# Editing a minibinder against a bacterial cytochrome c

The target was a cytochrome c from the Bacteria candidate phyla.

Target sequence: MRGSGGRRAVTRRGAVAGRLLVLLVAALASDGAGADATAQSQIARGRALYVQYCFACHLPGSVGPELTREVLAGMGTARNLFNFIRTAMPQNAPGSLTDQEYWDILAHMLVEAGLLPAEMRPGPETADSIRLAP

Starting binder sequence: DRRERIRKKFRKDLKKFKERMKDIKKMSKDELRKLARELTKLAKKYPDVEEGPEEIIEFAEQLARELRQ

Here is the predicted structure of the unmutated complex.
């Protein structure tokens, strides 16, 4: 039982991976940690922006449609979704956010809907390759 | 400093909001949507509080779940 409390999967300095709690699966906790942290930071920024600008209008019964998996997948690609929200949203101030803020919001929406792996970073370079198929 | 005063104001407002969240099971759907609009205003009022988004997002998720019932 000694591994539970004492192991603590705790911080090991000397690695810039930033994640230390799963050294037991070292064969699996490898190069992805850095990219995963960057993608997670994008998702976190997007969630905050979504609450600030999108959330109230897109709740069930509100003025905007609920942003379900099916609605988002209907946009086809991340490019199409980005172009739409960048030009049309928020409806009371279309285009008022930066391009990066729209990519951050898009990351949150797609991960939340199960349309994007949490490790993937949507942006100008990946926009056409991220397919939103049901 | 000024940053600390802002964080204290945020926590005070968040605590008041948290008390209202205790009653969401009793709220009508229109009341829930109004509370969600108030949450969005709270999020906009304190954009620079680093630890602020996590608790706000948790409340947003609770409100969304309640509205979907």
């Amino acid at each position: 039982m000694r591994g539970s409390g004492g192991r603590r999967a705790v911080t090991r300095r000397g690695a810039v991976a930033g994640r230390l709690l799963v050294l037991l699966v070292a064969a699996l906790a490898s190069d992805g940690a850095g990219a995963d942290a960057t993608a997670q930071s994008q998702i976190a920024r997007g969630r905050a922006l979504y609450v600030q600008y999108c959330f109230a209008c897109h709740l069930p019964g509100s003025v905007g449609p609920e942003l379900t998996r099916e609605v988002l997948a209907g946009m086809g690609t991340a490019r199409n979704l980005f172009n739409f929200i960048r030009t049309a949203m928020p409806q009371n101030a279309p285009g008022s956010l930066t391009d990066q803020e729209y990519w951050d919001i898009l990351a949150h929406m797609l991960v939340e809907a199960g349309l994007l792996p949490a490790e993937m970073r949507p942006g100008p370079e990946t926009a056409d390759s991220i397919r939103l198929a049901p | 400093d000024r940053r600390e005063r802002i964080r204290k104001k945020f926590r005070k407002d968040l605590k008041k909001f948290k008390e209202r969240m205790k009653d969401i099971k009793k709220m009508s759907k229109d009341e829930l949507r109004k509370l969600a609009r108030e949450l969005t205003k709270l999020a906009k009022k304190y954009p620079d509080v680093e630890e602020g988004p996590e608790e706000i997002i948790e409340f947003a998720e609770q409100l969304a779940r309640e509205l979907r019932q």

All structures and binding outcomes described here were computed, and none was checked by experiment.

## Positions facing the target's Phe55, Leu59 and Pro60

Round 1 put tryptophan in place of the binder's Ala60 and aspartate in place of its Leu67, giving a poorer predicted binder than the starting design. Ala60 had rested against the target's Phe55, and Leu67 against its Leu59 and Pro60. The variant could not be placed reliably on the target. The bulky indole may have crowded Phe55, or the carboxylate may have been ill suited to a nonpolar patch, but the paired edits left the cause open.

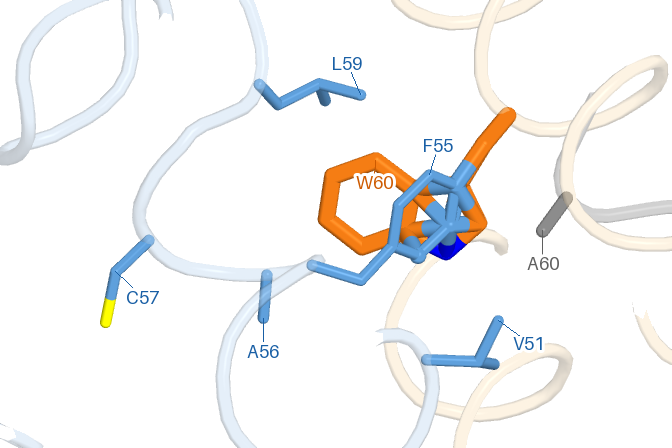
Tryptophan in place of Ala60 near the target's Val51, Phe55, Ala56, Cys57 and Leu59, with the old side chain in gray, the new one in orange and target residues in blue. These views use one predicted model apiece and draw its polar contacts as dashes; the text goes by what most predictions agree on, which may be fewer bonds.

Round 2 returned to the starting design and tried phenylalanine in place of Leu67. This variant was predicted to bind more weakly, and its position on the target was uncertain. Phenylalanine preserved the hydrophobic character of the site, so the result suggested that shape mattered too: a flat, rigid ring may have fitted Leu59 and Pro60 less well than the branched leucine.

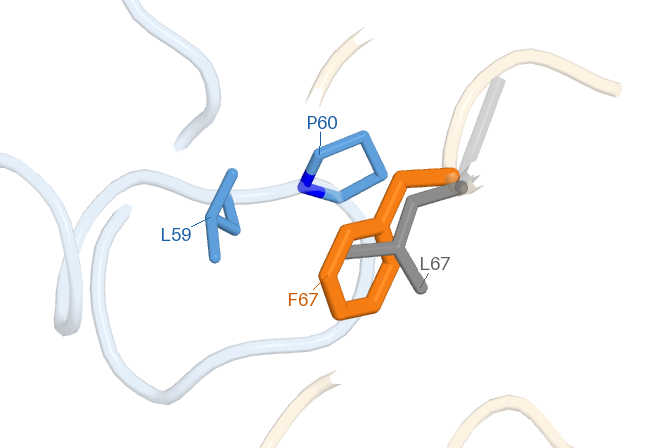
Phenylalanine in place of Leu67 beside the target's Leu59 and Pro60, with the variant superimposed on the earlier design's pose.

In round 3, isoleucine in place of Ala36 made a poorer predicted binder. The alanine, on the binder's second helix, had touched the target's Phe55, whereas the variant found no dependable binding arrangement. A methyl group may already have filled the available space, leaving no room for a side chain that branches next to the backbone.

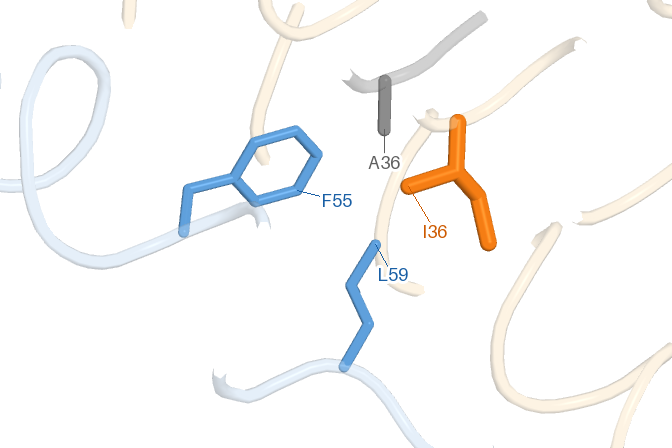
Isoleucine in place of Ala36, shown with the target's Phe55 and Leu59.

With leucine in place of Ala36, the round 4 design was predicted to bind far more weakly than the start. Again the contact with Phe55 gave way to an uncertain complex. Leucine branches one carbon farther out than isoleucine and generally suits helices, so size was a likelier common cause than branching. The starting design remained the running best.

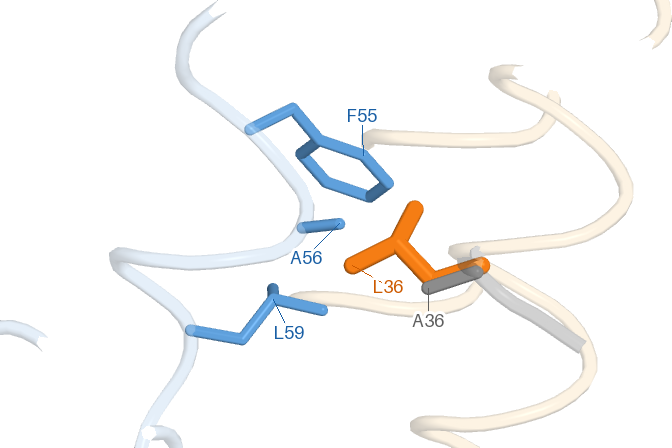
Leucine in place of Ala36 near the target's Phe55, Ala56 and Leu59, with the variant overlaid on the earlier design's pose.

Round 5 introduced leucine in place of Ala64 and produced a far better predicted binder. From the binder's third helix, the alanine had only grazed the target's Phe55 and Leu59. The leucine reached Leu59 and Pro60 and nestled against them, probably filling a nonpolar gap.

Other contacts shifted as well. The binder's Ile57 met the target's Ala48, and its Ala60 met Val51, while its Glu61 no longer lay near the like charge of the target's Glu112. The whole helix appeared to be better seated, and this design became the running best.

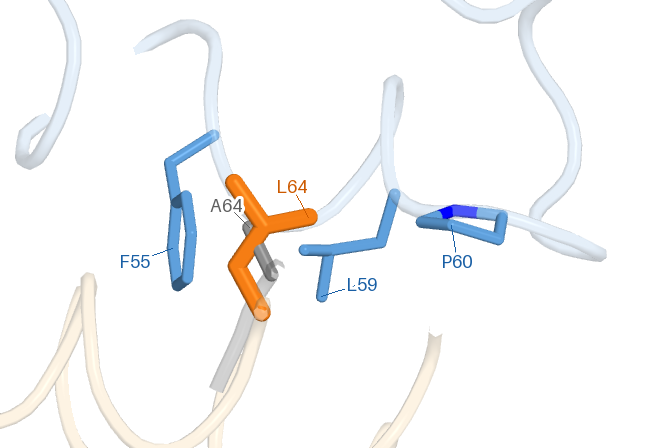
Leucine in place of Ala64, shown with the target's Phe55, Leu59 and Pro60.

## The target helix around Val51, Gln52 and Tyr53

Round 6 placed alanine in place of the binder's Lys44, and the result was a far poorer predicted binder than the running best. The lysine had lain against the target's Gln52 and Tyr53, but the alanine kept no lasting contact. Lysine carries a long hydrocarbon stem beneath its charge, and a methyl group presumably could not span the same distance.

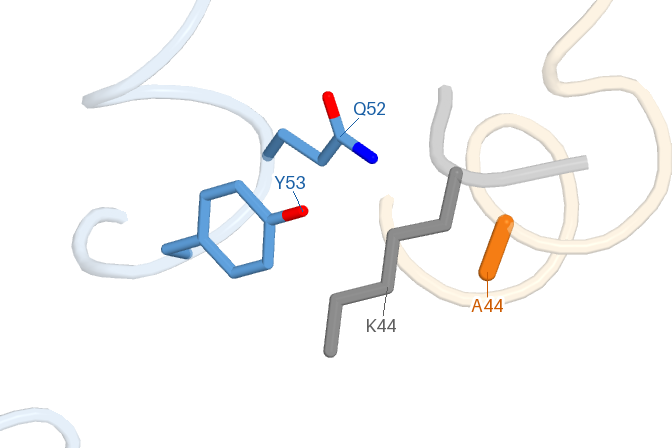
Alanine in place of Lys44, opposite the target's Gln52 and Tyr53.

Round 7 combined serine in place of Thr40 with valine in place of Ile57, and the design was predicted to bind more tightly. Serine kept the threonine's hydrogen bond to the backbone of the target's Val51 but gave up its packing against Gln52. Valine stayed against the target's Arg47 and let go of Ala48. Meanwhile, the binder's Leu39 and Ile56 both came to rest on Val51.

Each edit removed one carbon, which may have let the helices settle closer to the target, although neither could be credited alone. Both were carried forward in the new running best.

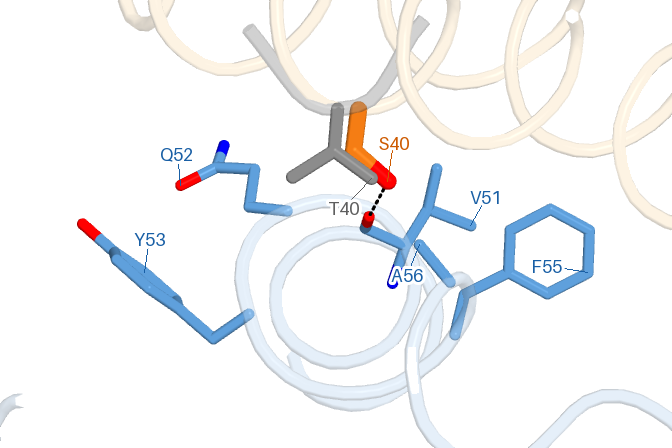
Serine in place of Thr40, surrounded by the target's Val51, Gln52, Tyr53, Phe55 and Ala56.

Leucine in place of Phe17, in round 8, left predicted binding about the same. This position lay on the binder's first helix, and neither side chain engaged the target consistently. Exchanging one hydrophobic residue for another there was apparently tolerated, but the edit was not kept.

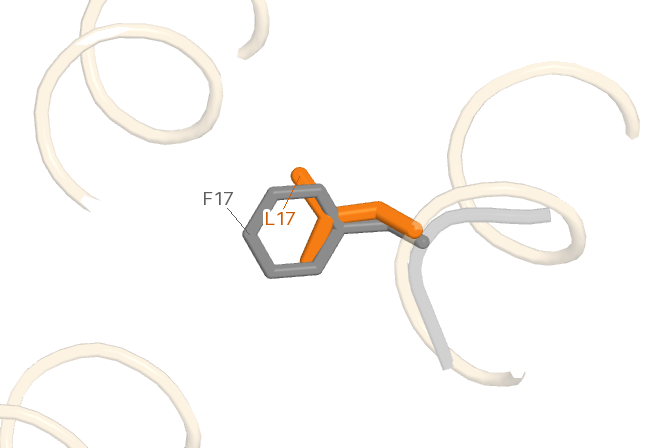
Leucine in place of Phe17, with no target residue near enough to be shown.

Round 9 tested histidine in place of Ser40 and yielded a far poorer predicted binder. The serine had hydrogen-bonded to the backbone of the target's Val51, while the histidine variant had no trustworthy placement. Histidine can form hydrogen bonds too, but its ring was probably too large for a site that had accommodated serine and threonine.

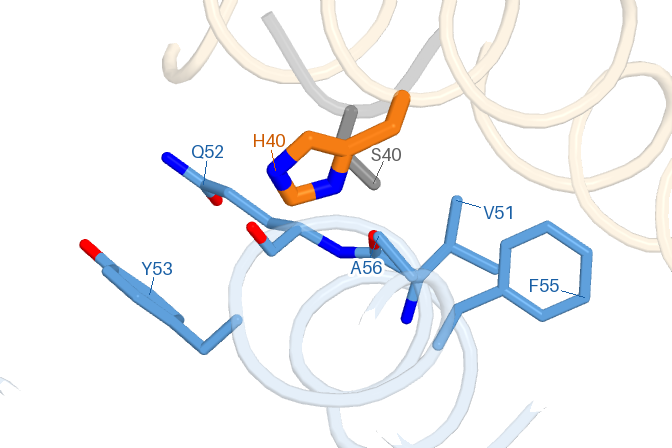
Histidine in place of Ser40, among the target's Val51, Gln52, Tyr53, Phe55 and Ala56.

With arginine in place of Lys44, the round 10 design was a better predicted binder. Arginine preserved the packing against the target's Gln52 and Tyr53 and added a hydrogen bond to the backbone of Gln52, although the binder's Leu39 lost its contact with Val51. Together with the alanine result, this suggested that position 44 needed length and benefited from a well-placed hydrogen-bond donor at the tip. The arginine design became the running best.

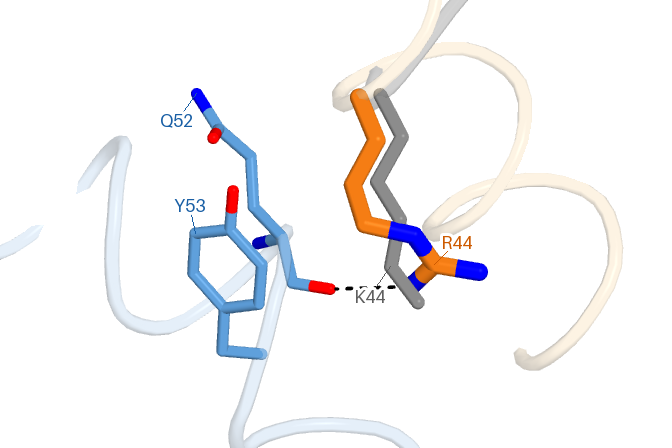
Arginine in place of Lys44, alongside the target's Gln52 and Tyr53.

Round 11 paired alanine in place of Asp23 with lysine in place of Pro53, and predicted binding hardly moved. Position 23, on the binder's first helix, had no persistent contact with the target before or after. On the third helix, Pro53 had sat against the target's Ala48, whereas lysine only brushed Ala48 and Gln52. The proline's contact seemed dispensable, unless the other edit offset its loss. Neither edit was retained.

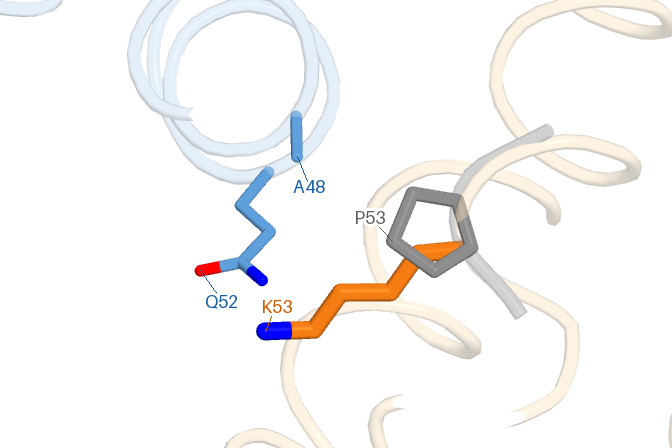
Lysine in place of Pro53, near the target's Ala48 and Gln52.

In round 12, asparagine in place of Ser40 and valine in place of Arg68 gave a design predicted to bind far more weakly. No reliable complex emerged. Ser40 had supplied the hydrogen bond to the target's Val51, while Arg68, which formed a salt bridge with the target's Glu66 in the starting design, by now only skimmed Pro60 and Glu66. The histidine result made crowding at position 40 the likelier explanation, though this round did not separate the edits.

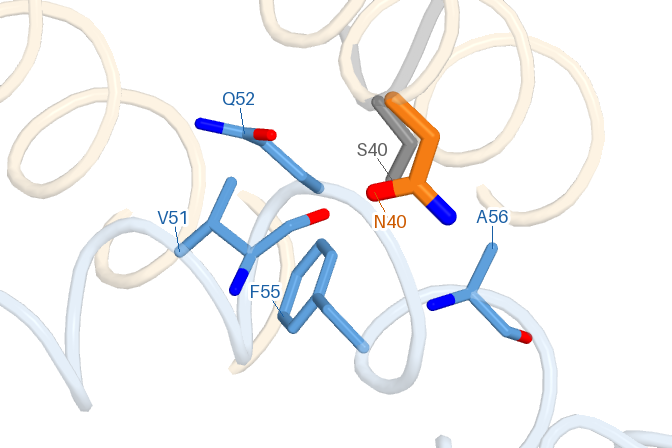
Asparagine in place of Ser40, shown with the target's Val51, Gln52, Phe55 and Ala56.

## From the target's Phe55 to its loop, and the binder's first helix

Round 13 used leucine in place of Phe17 again, now with alanine in place of Arg37, and the variant was predicted to bind about as well as the running best. Position 17 still made no regular contact. The binder's Arg37 had leaned on the target's Ala56, which the alanine scarcely reached, and Arg68 regained its salt bridge with the target's Glu66. Either the contact with Ala56 mattered little or its loss was compensated. The edits were set aside.

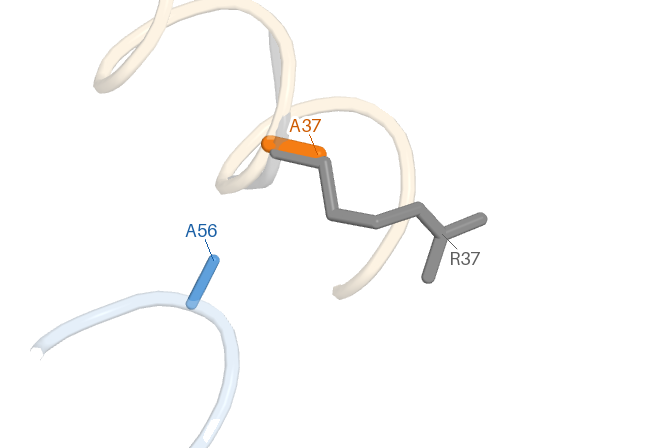
Alanine in place of Arg37 near the target's Ala56, with the old binder superimposed on the new pose.

Glycine in place of Ala36, in round 14, made neither a better nor a poorer predicted binder. Without the methyl group that had met the target's Phe55, the residue made only glancing contact with Phe55, Ala56 and Leu59. The binder's Leu63 moved against Phe55, however, and the salt bridge between Arg68 and the target's Glu66 reappeared. Position 36 thus seemed to tolerate losing volume more readily than gaining it. Alanine stayed in the running best.

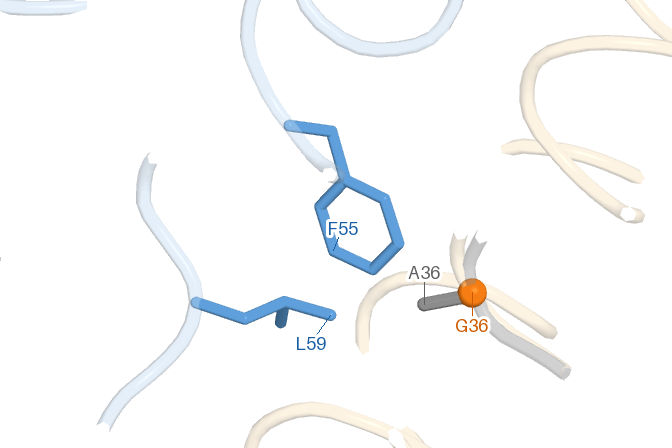
Glycine in place of Ala36 beside the target's Phe55 and Leu59, with the old binder overlaid on the new pose.

Round 15 brought methionine in place of Arg33 and valine in place of Arg68, and the design was predicted to bind more weakly. Arg33 had hydrogen-bonded to the backbone of the target's Pro60 and lain against Gly61. Methionine touched Leu59, Gly61 and Ser62, but its side chain could not donate that bond. Val68 kept only a faint contact with Pro60 and none with Glu66.

Elsewhere, the binder's Leu39 and Leu63 gained contacts with Val51 and Phe55, respectively, while its Leu67 slipped off Pro60. The lost hydrogen bond was a plausible cause of the decline, though the valine could have contributed. Because this variant still docked with Val68, it also strengthened the suspicion against Asn40 in round 12.

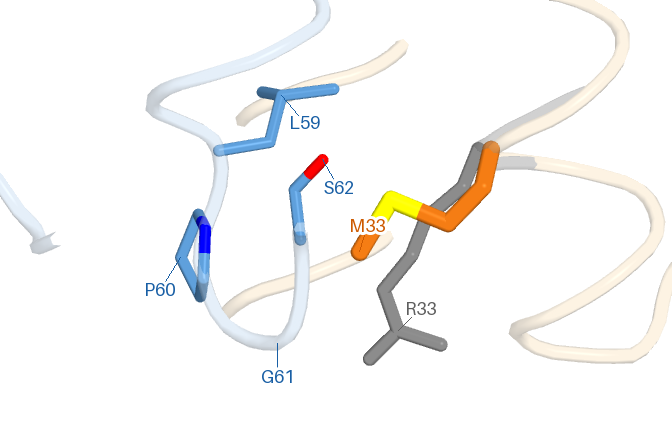
Methionine in place of Arg33 along the target's Leu59, Pro60, Gly61 and Ser62, with the old binder laid over the new pose.

In round 16, aspartate in place of Ile24 gave a poorer predicted binder. Neither residue at this first-helix position made sustained contact with the target, so the interface contacts did not explain the result. A charge in place of a hydrophobic side chain may have disturbed the binder's own fold.

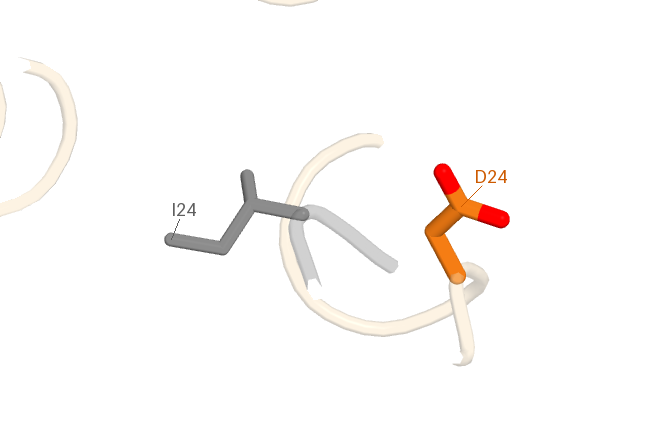
Aspartate in place of Ile24, with the old binder superimposed on the new pose and no target residue close enough to draw.

Round 17 examined valine in place of Ala60, which was predicted to bind more weakly than the running best. Alanine had touched both Val51 and Phe55 of the target, but valine kept only Phe55. The binder's Leu63 and Leu64 gained contact with Phe55, and Arg68 paired with Glu66, yet Leu64 left the target's Pro60 and Pro53 left its Ala48. The extra bulk appeared to shift the third helix out of its favored seat, a reading consistent with the tryptophan-containing variant of round 1.

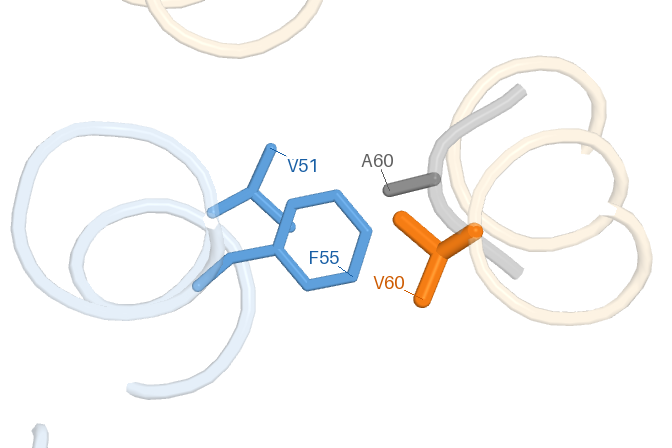
Valine in place of Ala60, facing the target's Val51 and Phe55.

Round 18 tried phenylalanine in place of Ala36, and the outcome was a far poorer predicted binder. An aromatic ring might in principle have stacked on the target's Phe55, which the alanine had touched, but the variant could not be positioned with confidence. As with isoleucine and leucine, there was probably too little room.

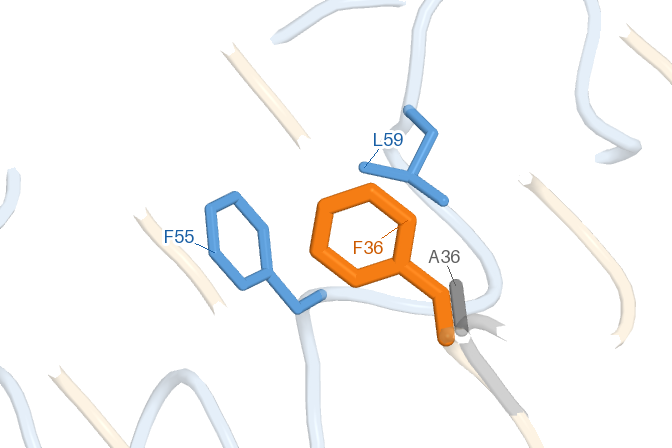
Phenylalanine in place of Ala36, next to the target's Phe55 and Leu59.

## The interface as a whole

The best design overall came from round 10. It carried leucine in place of Ala64, serine in place of Thr40, valine in place of Ile57 and arginine in place of Lys44. It was a far better predicted binder than the start, with a confidently modelled interface.

Final binder sequence: DRRERIRKKFRKDLKKFKERMKDIKKMSKDELRKLARELSKLARKYPDVEEGPEEIVEFAEQLLRELRQ

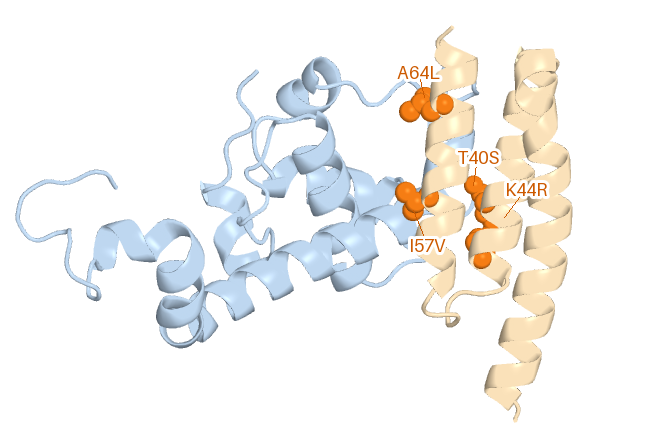
The whole final complex, with the target in pale blue, the binder in pale orange and the side chains that differ from the start as orange spheres.

The predictions favored small binder residues against the target's Val51 and Phe55: alanine or glycine at position 36, alanine at 60, and a small hydroxyl side chain at 40 to bond with the Val51 backbone. Serine at 40 was favored together with valine at 57, the latter facing the target's Arg47. The target's Leu59 and Pro60 called for more reach, supplied by leucines at binder positions 64 and 67. Long hydrogen-bond donors flanked these contacts, with Arg44 bonding to the backbone of the target's Gln52 and, on less direct evidence of benefit, Arg33 to that of Pro60.

The predictions argued against added bulk at binder positions 36, 40 and 60, an aromatic ring at 67, shortening the side chain at 44, and aspartate at 24. Above all, they favored matching each side chain's size to the space the target offered, since leucine in place of alanine greatly improved predicted binding at position 64 and greatly weakened it at position 36.